Interviewer: The target is a hemerythrin-like domain-containing protein from Azoarcus taiwanensis.

Target sequence: MWNKSLETGIRELDLQHQELLEIANELERCVNDGNPHRAWQEVLPRLSGYALFHFATEENLLIGLPSVAKELAAHIAEHRTFATKVEELRTSAPDLDGLREFIDYLQKWLVAHIGHSDQALVALVSAAHRTCKNRTA

Starting binder: MSALEELFRRVMSSDASEDDLDRLYRFMLRRYAELVASGIELDDEDREILREAQRAFREDNDMRGFMRRFYRLLERLEERLAQ

Co-folded model of the target and the binder:
Amino acid sequence: MWNKSLETGIRELDLQHQELLEIANELERCVNDGNPHRAWQEVLPRLSGYALFHFATEENLLIGLPSVAKELAAHIAEHRTFATKVEELRTSAPDLDGLREFIDYLQKWLVAHIGHSDQALVALVSAAHRTCKNRTA
Amino acid sequence: MSALEELFRRVMSSDASEDDLDRLYRFMLRRYAELVASGIELDDEDREILREAQRAFREDNDMRGFMRRFYRLLERLEERLAQ
Repeated sequence: MWNKSLETGIRELDLQHQELLEIANELERCVNDGNPHRAWQEVLPRLSGYALFHFATEENLLIGLPSVAKELAAHIAEHRTFATKVEELRTSAPDLDGLREFIDYLQKWLVAHIGHSDQALVALVSAAHRTCKNRTA
Repeated sequence: MSALEELFRRVMSSDASEDDLDRLYRFMLRRYAELVASGIELDDEDREILREAQRAFREDNDMRGFMRRFYRLLERLEERLAQ
């Protein structure tokens, strides 16, 4: 699932994105191997914790920038929607079909978020760094 | 000495490779995710440490400064879990 086209150029984000996709792959393998209990007990809690940390990383990059309040709010809303979906799943007793539905959602969400929203985030961060450098030069 | 502690000490030395930095980063984030998954919540001091760690990276591009502070966060969470 990870590929070079998803790279943002920010090392921290690229490492976190790779880990998120590896967790998503592990979840899919659990379901394909007929182990929904392992998916439920081991992989989903790890996904939830890691996603919250990753989202905080992105939000902190935007919080430090001037004049991005709208972009920050949009990113927080995307993150909250995903986090709510994961927590709803963790607190339910999903059968195999419920896990498959979530995996489809997760895969689509990750590609869209990393491929679009996070690219826009990195563009804002890069623009702010160029402005700061020019001012001090 | 845990595997995380050993890797952390090696990386904080002046000899660490870029691969070692990446490995420690991923190891620490996996451990963080496990701790949070166990039900630990960050208190106000934990959140301040995290913010300072991310500020070090964001403002100074200081991966080692981030790792040092994040390791301190993990130590706090581990101690709370052990209690």

Designer: Every structure and binding outcome here is a computed prediction, with nothing measured experimentally.

Interviewer: The first mutant combines D22N and A37G in the binder's second helix. The start has no reliable placement on the target, so neither old residue has known contacts. What would you anticipate for binding?

Designer: A predicted improvement, making this the best design so far. Asn22 rests against the target's Leu15, and Gly37 grazes its Pro45. The changes come together, so neither can take the credit alone.

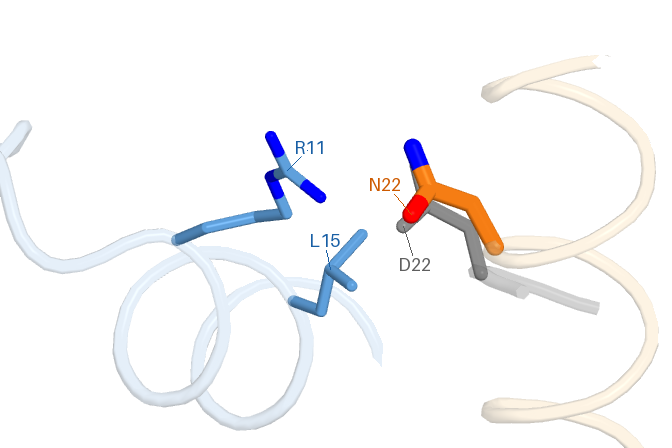
D22N near the target's Arg11 and Leu15, with the old side chain gray, the new one orange and target residues blue. Each close-up shows one of several predicted models, with close polar atoms joined by dashes; the discussion ignores those that don't recur across predictions.

Interviewer: The binder's Glu18 forms a salt bridge with the target's Arg11. How does E18R alter recognition?

Designer: Predicted recognition worsens, so Glu18 stays. Arg18 lies against Arg11, and the two positive charges probably repel. The binder's Asn22 gains a hydrogen bond to Arg11, but its Tyr25 loses contact with the target's Glu12.

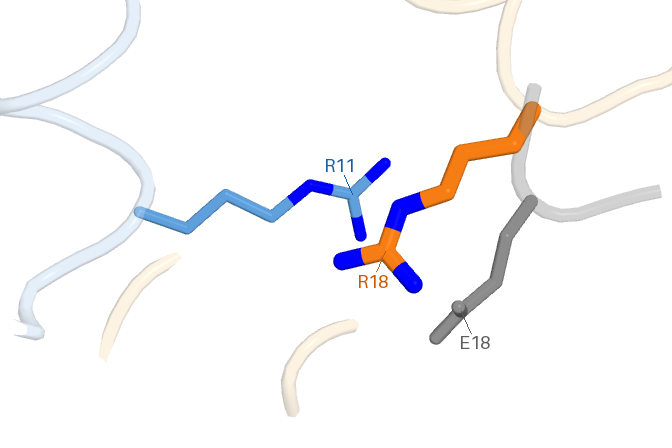
E18R beside the target's Arg11.

Interviewer: Nearby, the binder's Leu21 makes no lasting target contact. Verdict on L21E?

Designer: Strongly beneficial in the prediction, and we carry it forward. Glu21 forms a salt bridge with the target's Arg11, which also gains hydrogen bonds from the binder's Asn22 and, through a backbone contact, Glu18. Surrounding that arginine with acidic and polar partners likely anchors this end of the helix.

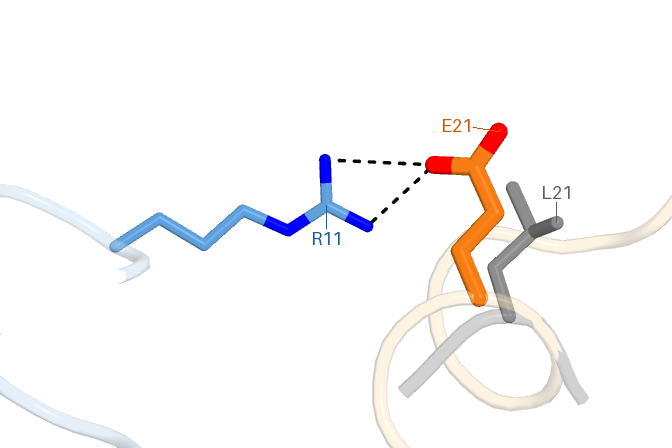
L21E beside the target's Arg11.

Interviewer: The binder's Met28 has no lasting target contact either. What would you expect from M28F?

Designer: A large predicted decline, so we keep methionine. Phe28 also stays off the target, yet the binder's Tyr25 and Phe57 lose contact with the target's Glu12 and Ile10, respectively. The ring may disturb the binder's own packing, though the contacts don't establish that.

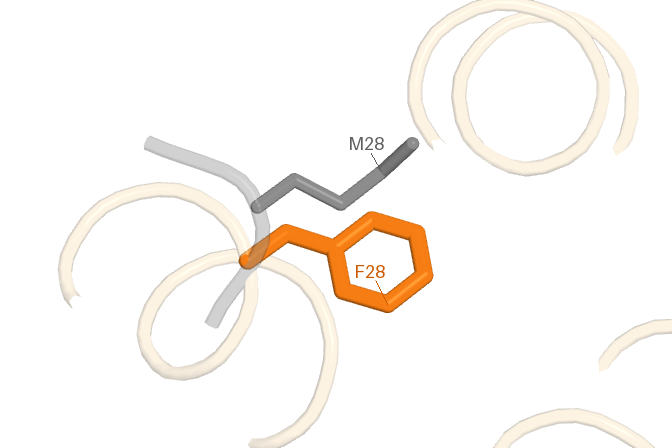
M28F, with no target residue close enough to draw.

Interviewer: The binder's Glu18 now has packing, a salt bridge and a backbone hydrogen bond with the target's Arg11. How does E18Q affect recognition?

Designer: It is essentially unchanged in the model, and Glu18 stays. Gln18 keeps only the packing. The charge here seems dispensable, perhaps because the binder's Glu21 already pairs with Arg11.

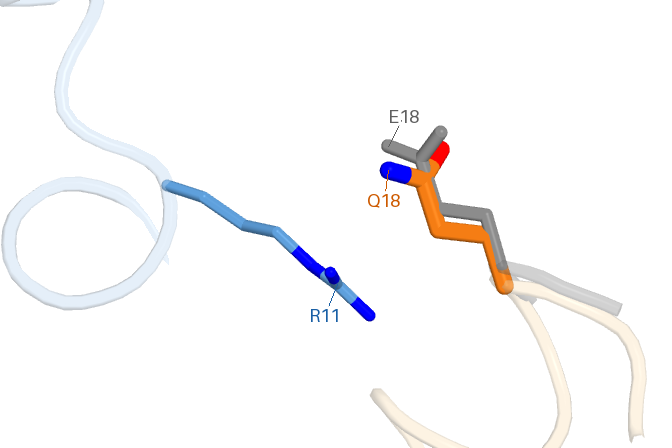
E18Q beside the target's Arg11.

Interviewer: The binder's Leu29 nestles against the target's Gln16, Tyr50 and Phe53. Your verdict on L29M?

Designer: Highly detrimental to predicted binding, so it is dropped. Met29 touches both aromatic rings but loses Gln16, and contacts shift elsewhere. Branched leucine probably fits this spot better than a flexible, unbranched chain.

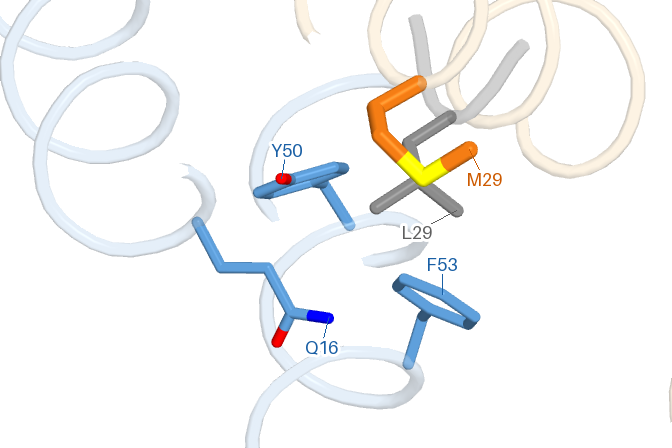
L29M among the target's Gln16, Tyr50 and Phe53.

Interviewer: The binder's Tyr25 lies against the target's Glu12 and Leu15 and hydrogen-bonds to its Gln16. What do you anticipate from Y25R?

Designer: A steep decline in predicted binding, and tyrosine stays. The binder can no longer be placed reliably. Arginine can donate hydrogen bonds, but it likely cannot replace the ring's packing.

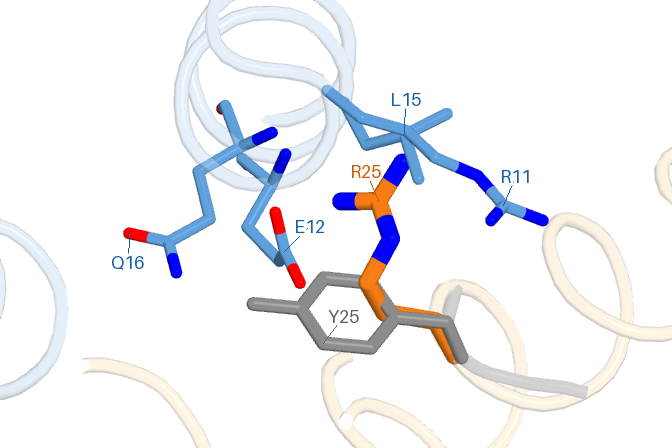
Y25R laid onto the earlier design's pose, near the target's Arg11, Glu12, Leu15 and Gln16.

Interviewer: In the binder's third helix, Leu50 touches the target's Phe53. How does L50F alter recognition?

Designer: Predicted recognition is about the same, so we retain leucine. Phe50 keeps that contact and reaches the target's Ala56. Hydrogen bonds appear at the target's Asn60 while one to its Arg11 disappears. Either hydrophobic side chain seems adequate.

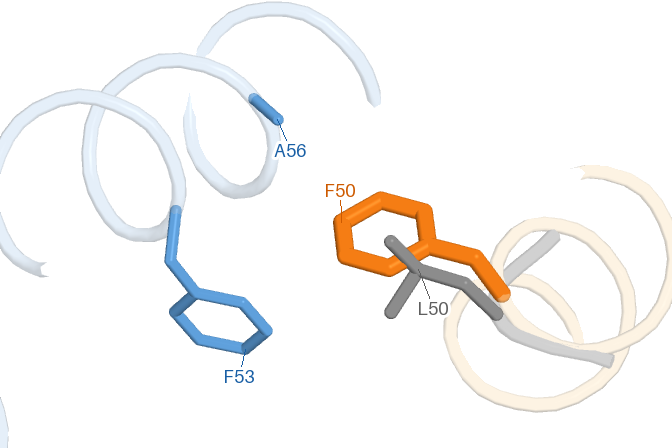
L50F beside the target's Phe53 and Ala56.

Interviewer: Back to the binder's Tyr25, set against the target's Glu12, Leu15 and Gln16. Verdict on Y25N?

Designer: Very detrimental in the model, and not kept. Again there is no dependable bound arrangement. Both a long, charged replacement and a short, polar one fare badly, suggesting that tyrosine's shape and packing matter.

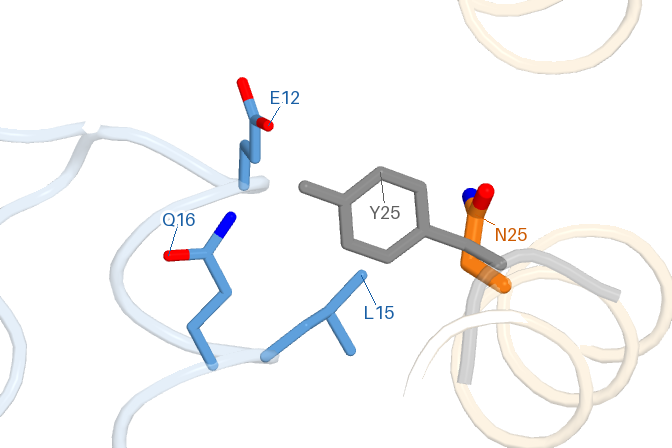
Y25N near the target's Glu12, Leu15 and Gln16.

Interviewer: The binder's Gly37 just brushes the target's Pro45 and Arg46. If you restored alanine with G37A, what would you expect?

Designer: Essentially no predicted change, and glycine stays. Ala37 settles against both residues, so a methyl group apparently fits. That hints that D22N drove the first gain, although the surrounding design has since changed.

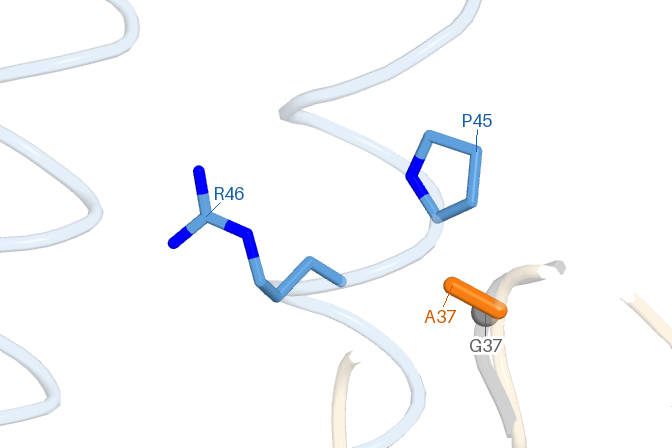
G37A beside the target's Pro45 and Arg46.

Interviewer: How does L29R alter recognition, given that the binder's leucine contacts the target's Gln16, Tyr50 and Phe53?

Designer: Predicted recognition worsens sharply, so Leu29 remains. No reliable placement emerges. Burying a charge in this largely hydrophobic spot is probably costly, and the methionine result suggests that shape matters too.

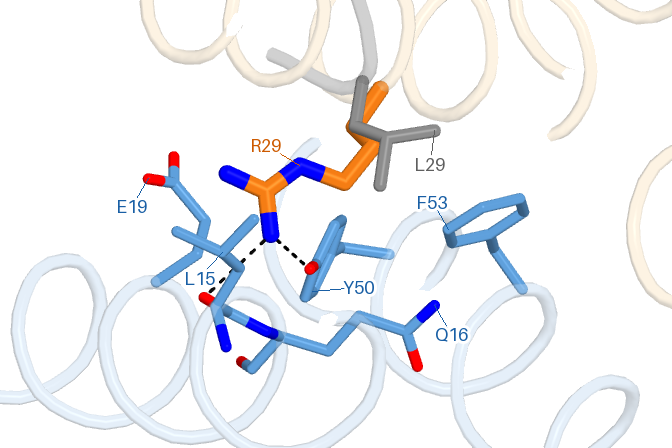
L29R near the target's Leu15, Gln16, Glu19, Tyr50 and Phe53.

Interviewer: The binder's Glu18 still has its packing, salt bridge and backbone hydrogen bond with the target's Arg11. Verdict on E18A?

Designer: Detrimental, by prediction, so glutamate stays. Ala18 retains only the backbone hydrogen bond. Taken with glutamine and arginine, this suggests the position needs enough length to lie against Arg11, without a positive charge.

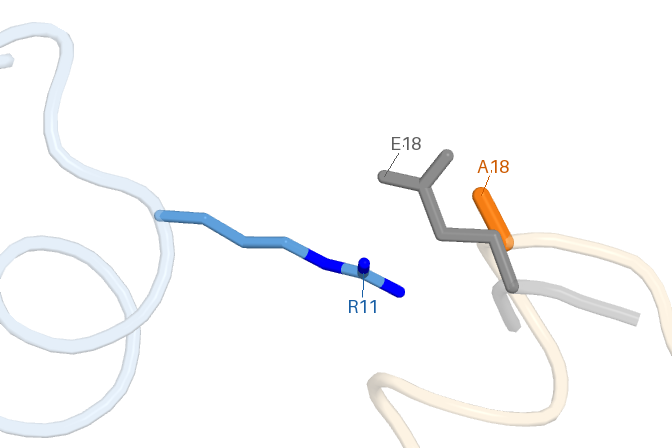
E18A beside the target's Arg11.

Interviewer: The binder's Ala33 presses against the target's Arg46 and Tyr50. What would you anticipate from A33G?

Designer: An improvement in predicted binding, giving a new best design so far. Gly33 only skims those residues, while the binder's Leu29 gains contact with the target's Glu19. Removing the methyl may let the helix settle more snugly, despite glycine's usual cost to helix stability and the binder's Arg30 now lying near the like-charged Arg46.

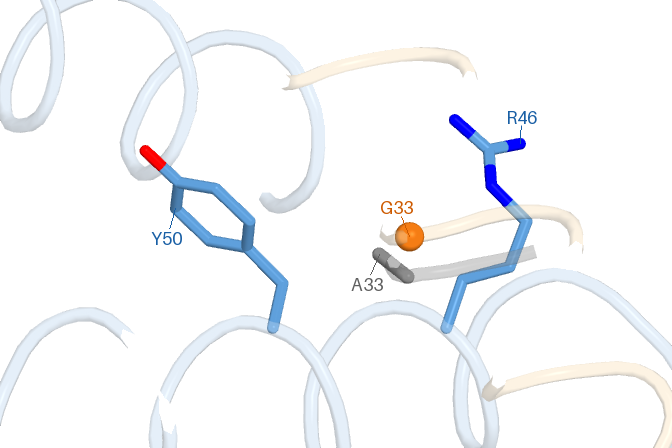
A33G beside the target's Arg46 and Tyr50.

Interviewer: Next door, the binder's Glu34 leans on the target's Arg46. How does E34G affect recognition?

Designer: It worsens in the model, and we keep Glu34. Gly34 hardly reaches Arg46. The lost packing may be responsible, and two consecutive glycines could also loosen the helix.

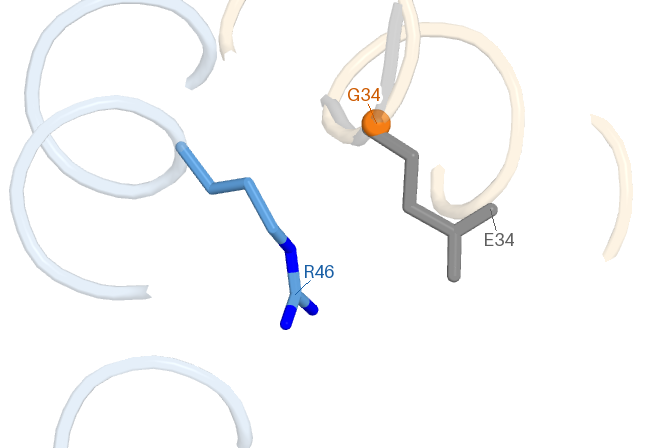
E34G beside the target's Arg46.

Interviewer: The binder's Glu21 has its salt bridge to the target's Arg11. Verdict on E21Q?

Designer: Predicted to be detrimental, so it isn't adopted. Gln21 touches Arg11 and hydrogen-bonds to it, but cannot form the salt bridge. With both leucine and glutamine trailing glutamate, negative charge seems to matter here more than at position 18.

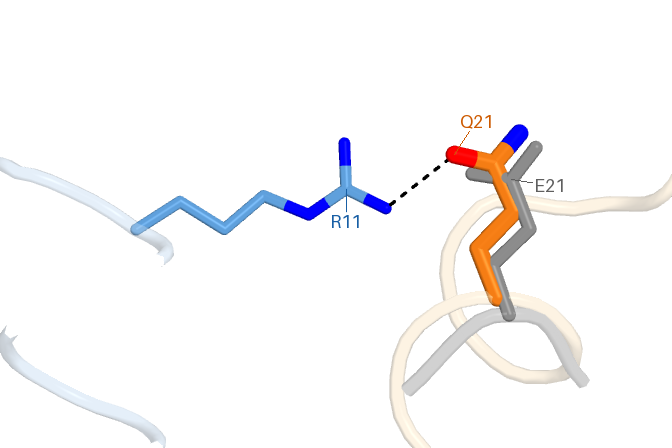
E21Q beside the target's Arg11.

Interviewer: And G37I, where the binder's glycine lightly touches the target's Pro45 and Arg46? What do you expect?

Designer: A large predicted decline, so glycine stays. The model finds no trustworthy placement. Since alanine is tolerated, the likely explanation is that bulky, branched isoleucine crowds the target.

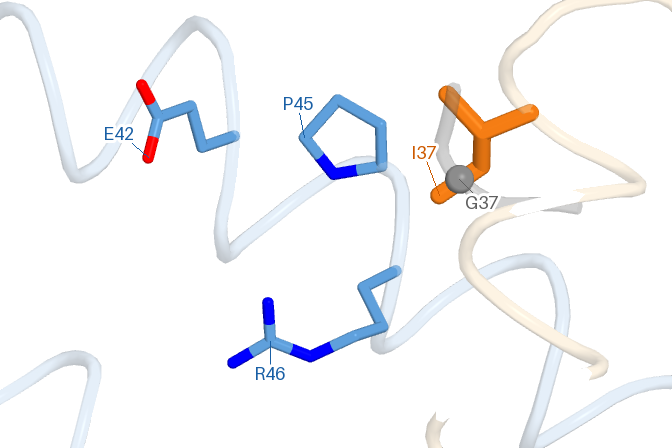
G37I near the target's Glu42, Pro45 and Arg46.

Interviewer: Which design comes out best overall?

Designer: The one carrying L21E, D22N, A33G and A37G. It has a confidently modelled interface and far better predicted binding than the start.

Final binder: MSALEELFRRVMSSDASEDDENRLYRFMLRRYGELVGSGIELDDEDREILREAQRAFREDNDMRGFMRRFYRLLERLEERLAQ

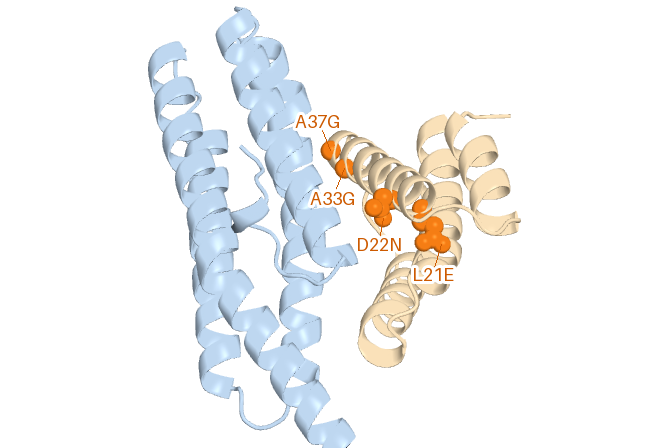
The final complex, with the target pale blue, the binder pale orange and side chains that differ from the start as orange spheres.

Interviewer: What does this target want from a binder?

Designer: The predictions favor a helix that meets the target's Arg11 with an acid at binder position 21, supported by glutamate or glutamine at 18 and asparagine at 22. In the middle, they favor Tyr25 against the target's Glu12, Leu15 and Gln16, and Leu29 against its Tyr50 and Phe53. Toward the target's Pro45 and Arg46, the binder does best with glycine at 33, glycine or alanine at 37, and Glu34 retained.

Leucine or phenylalanine serves at binder position 50. The binder's Tyr32, Phe66 and Phe70 also contact the target's Phe53, and its Arg26 and Arg30 pair with the target's Glu19, though none of these was varied.

The predictions argue against a positive charge at binder position 18, trimming away the side chain at 18 or 34, replacing Tyr25 or Leu29, and adding bulk at 37 or even at 28, which has no lasting contact with the target.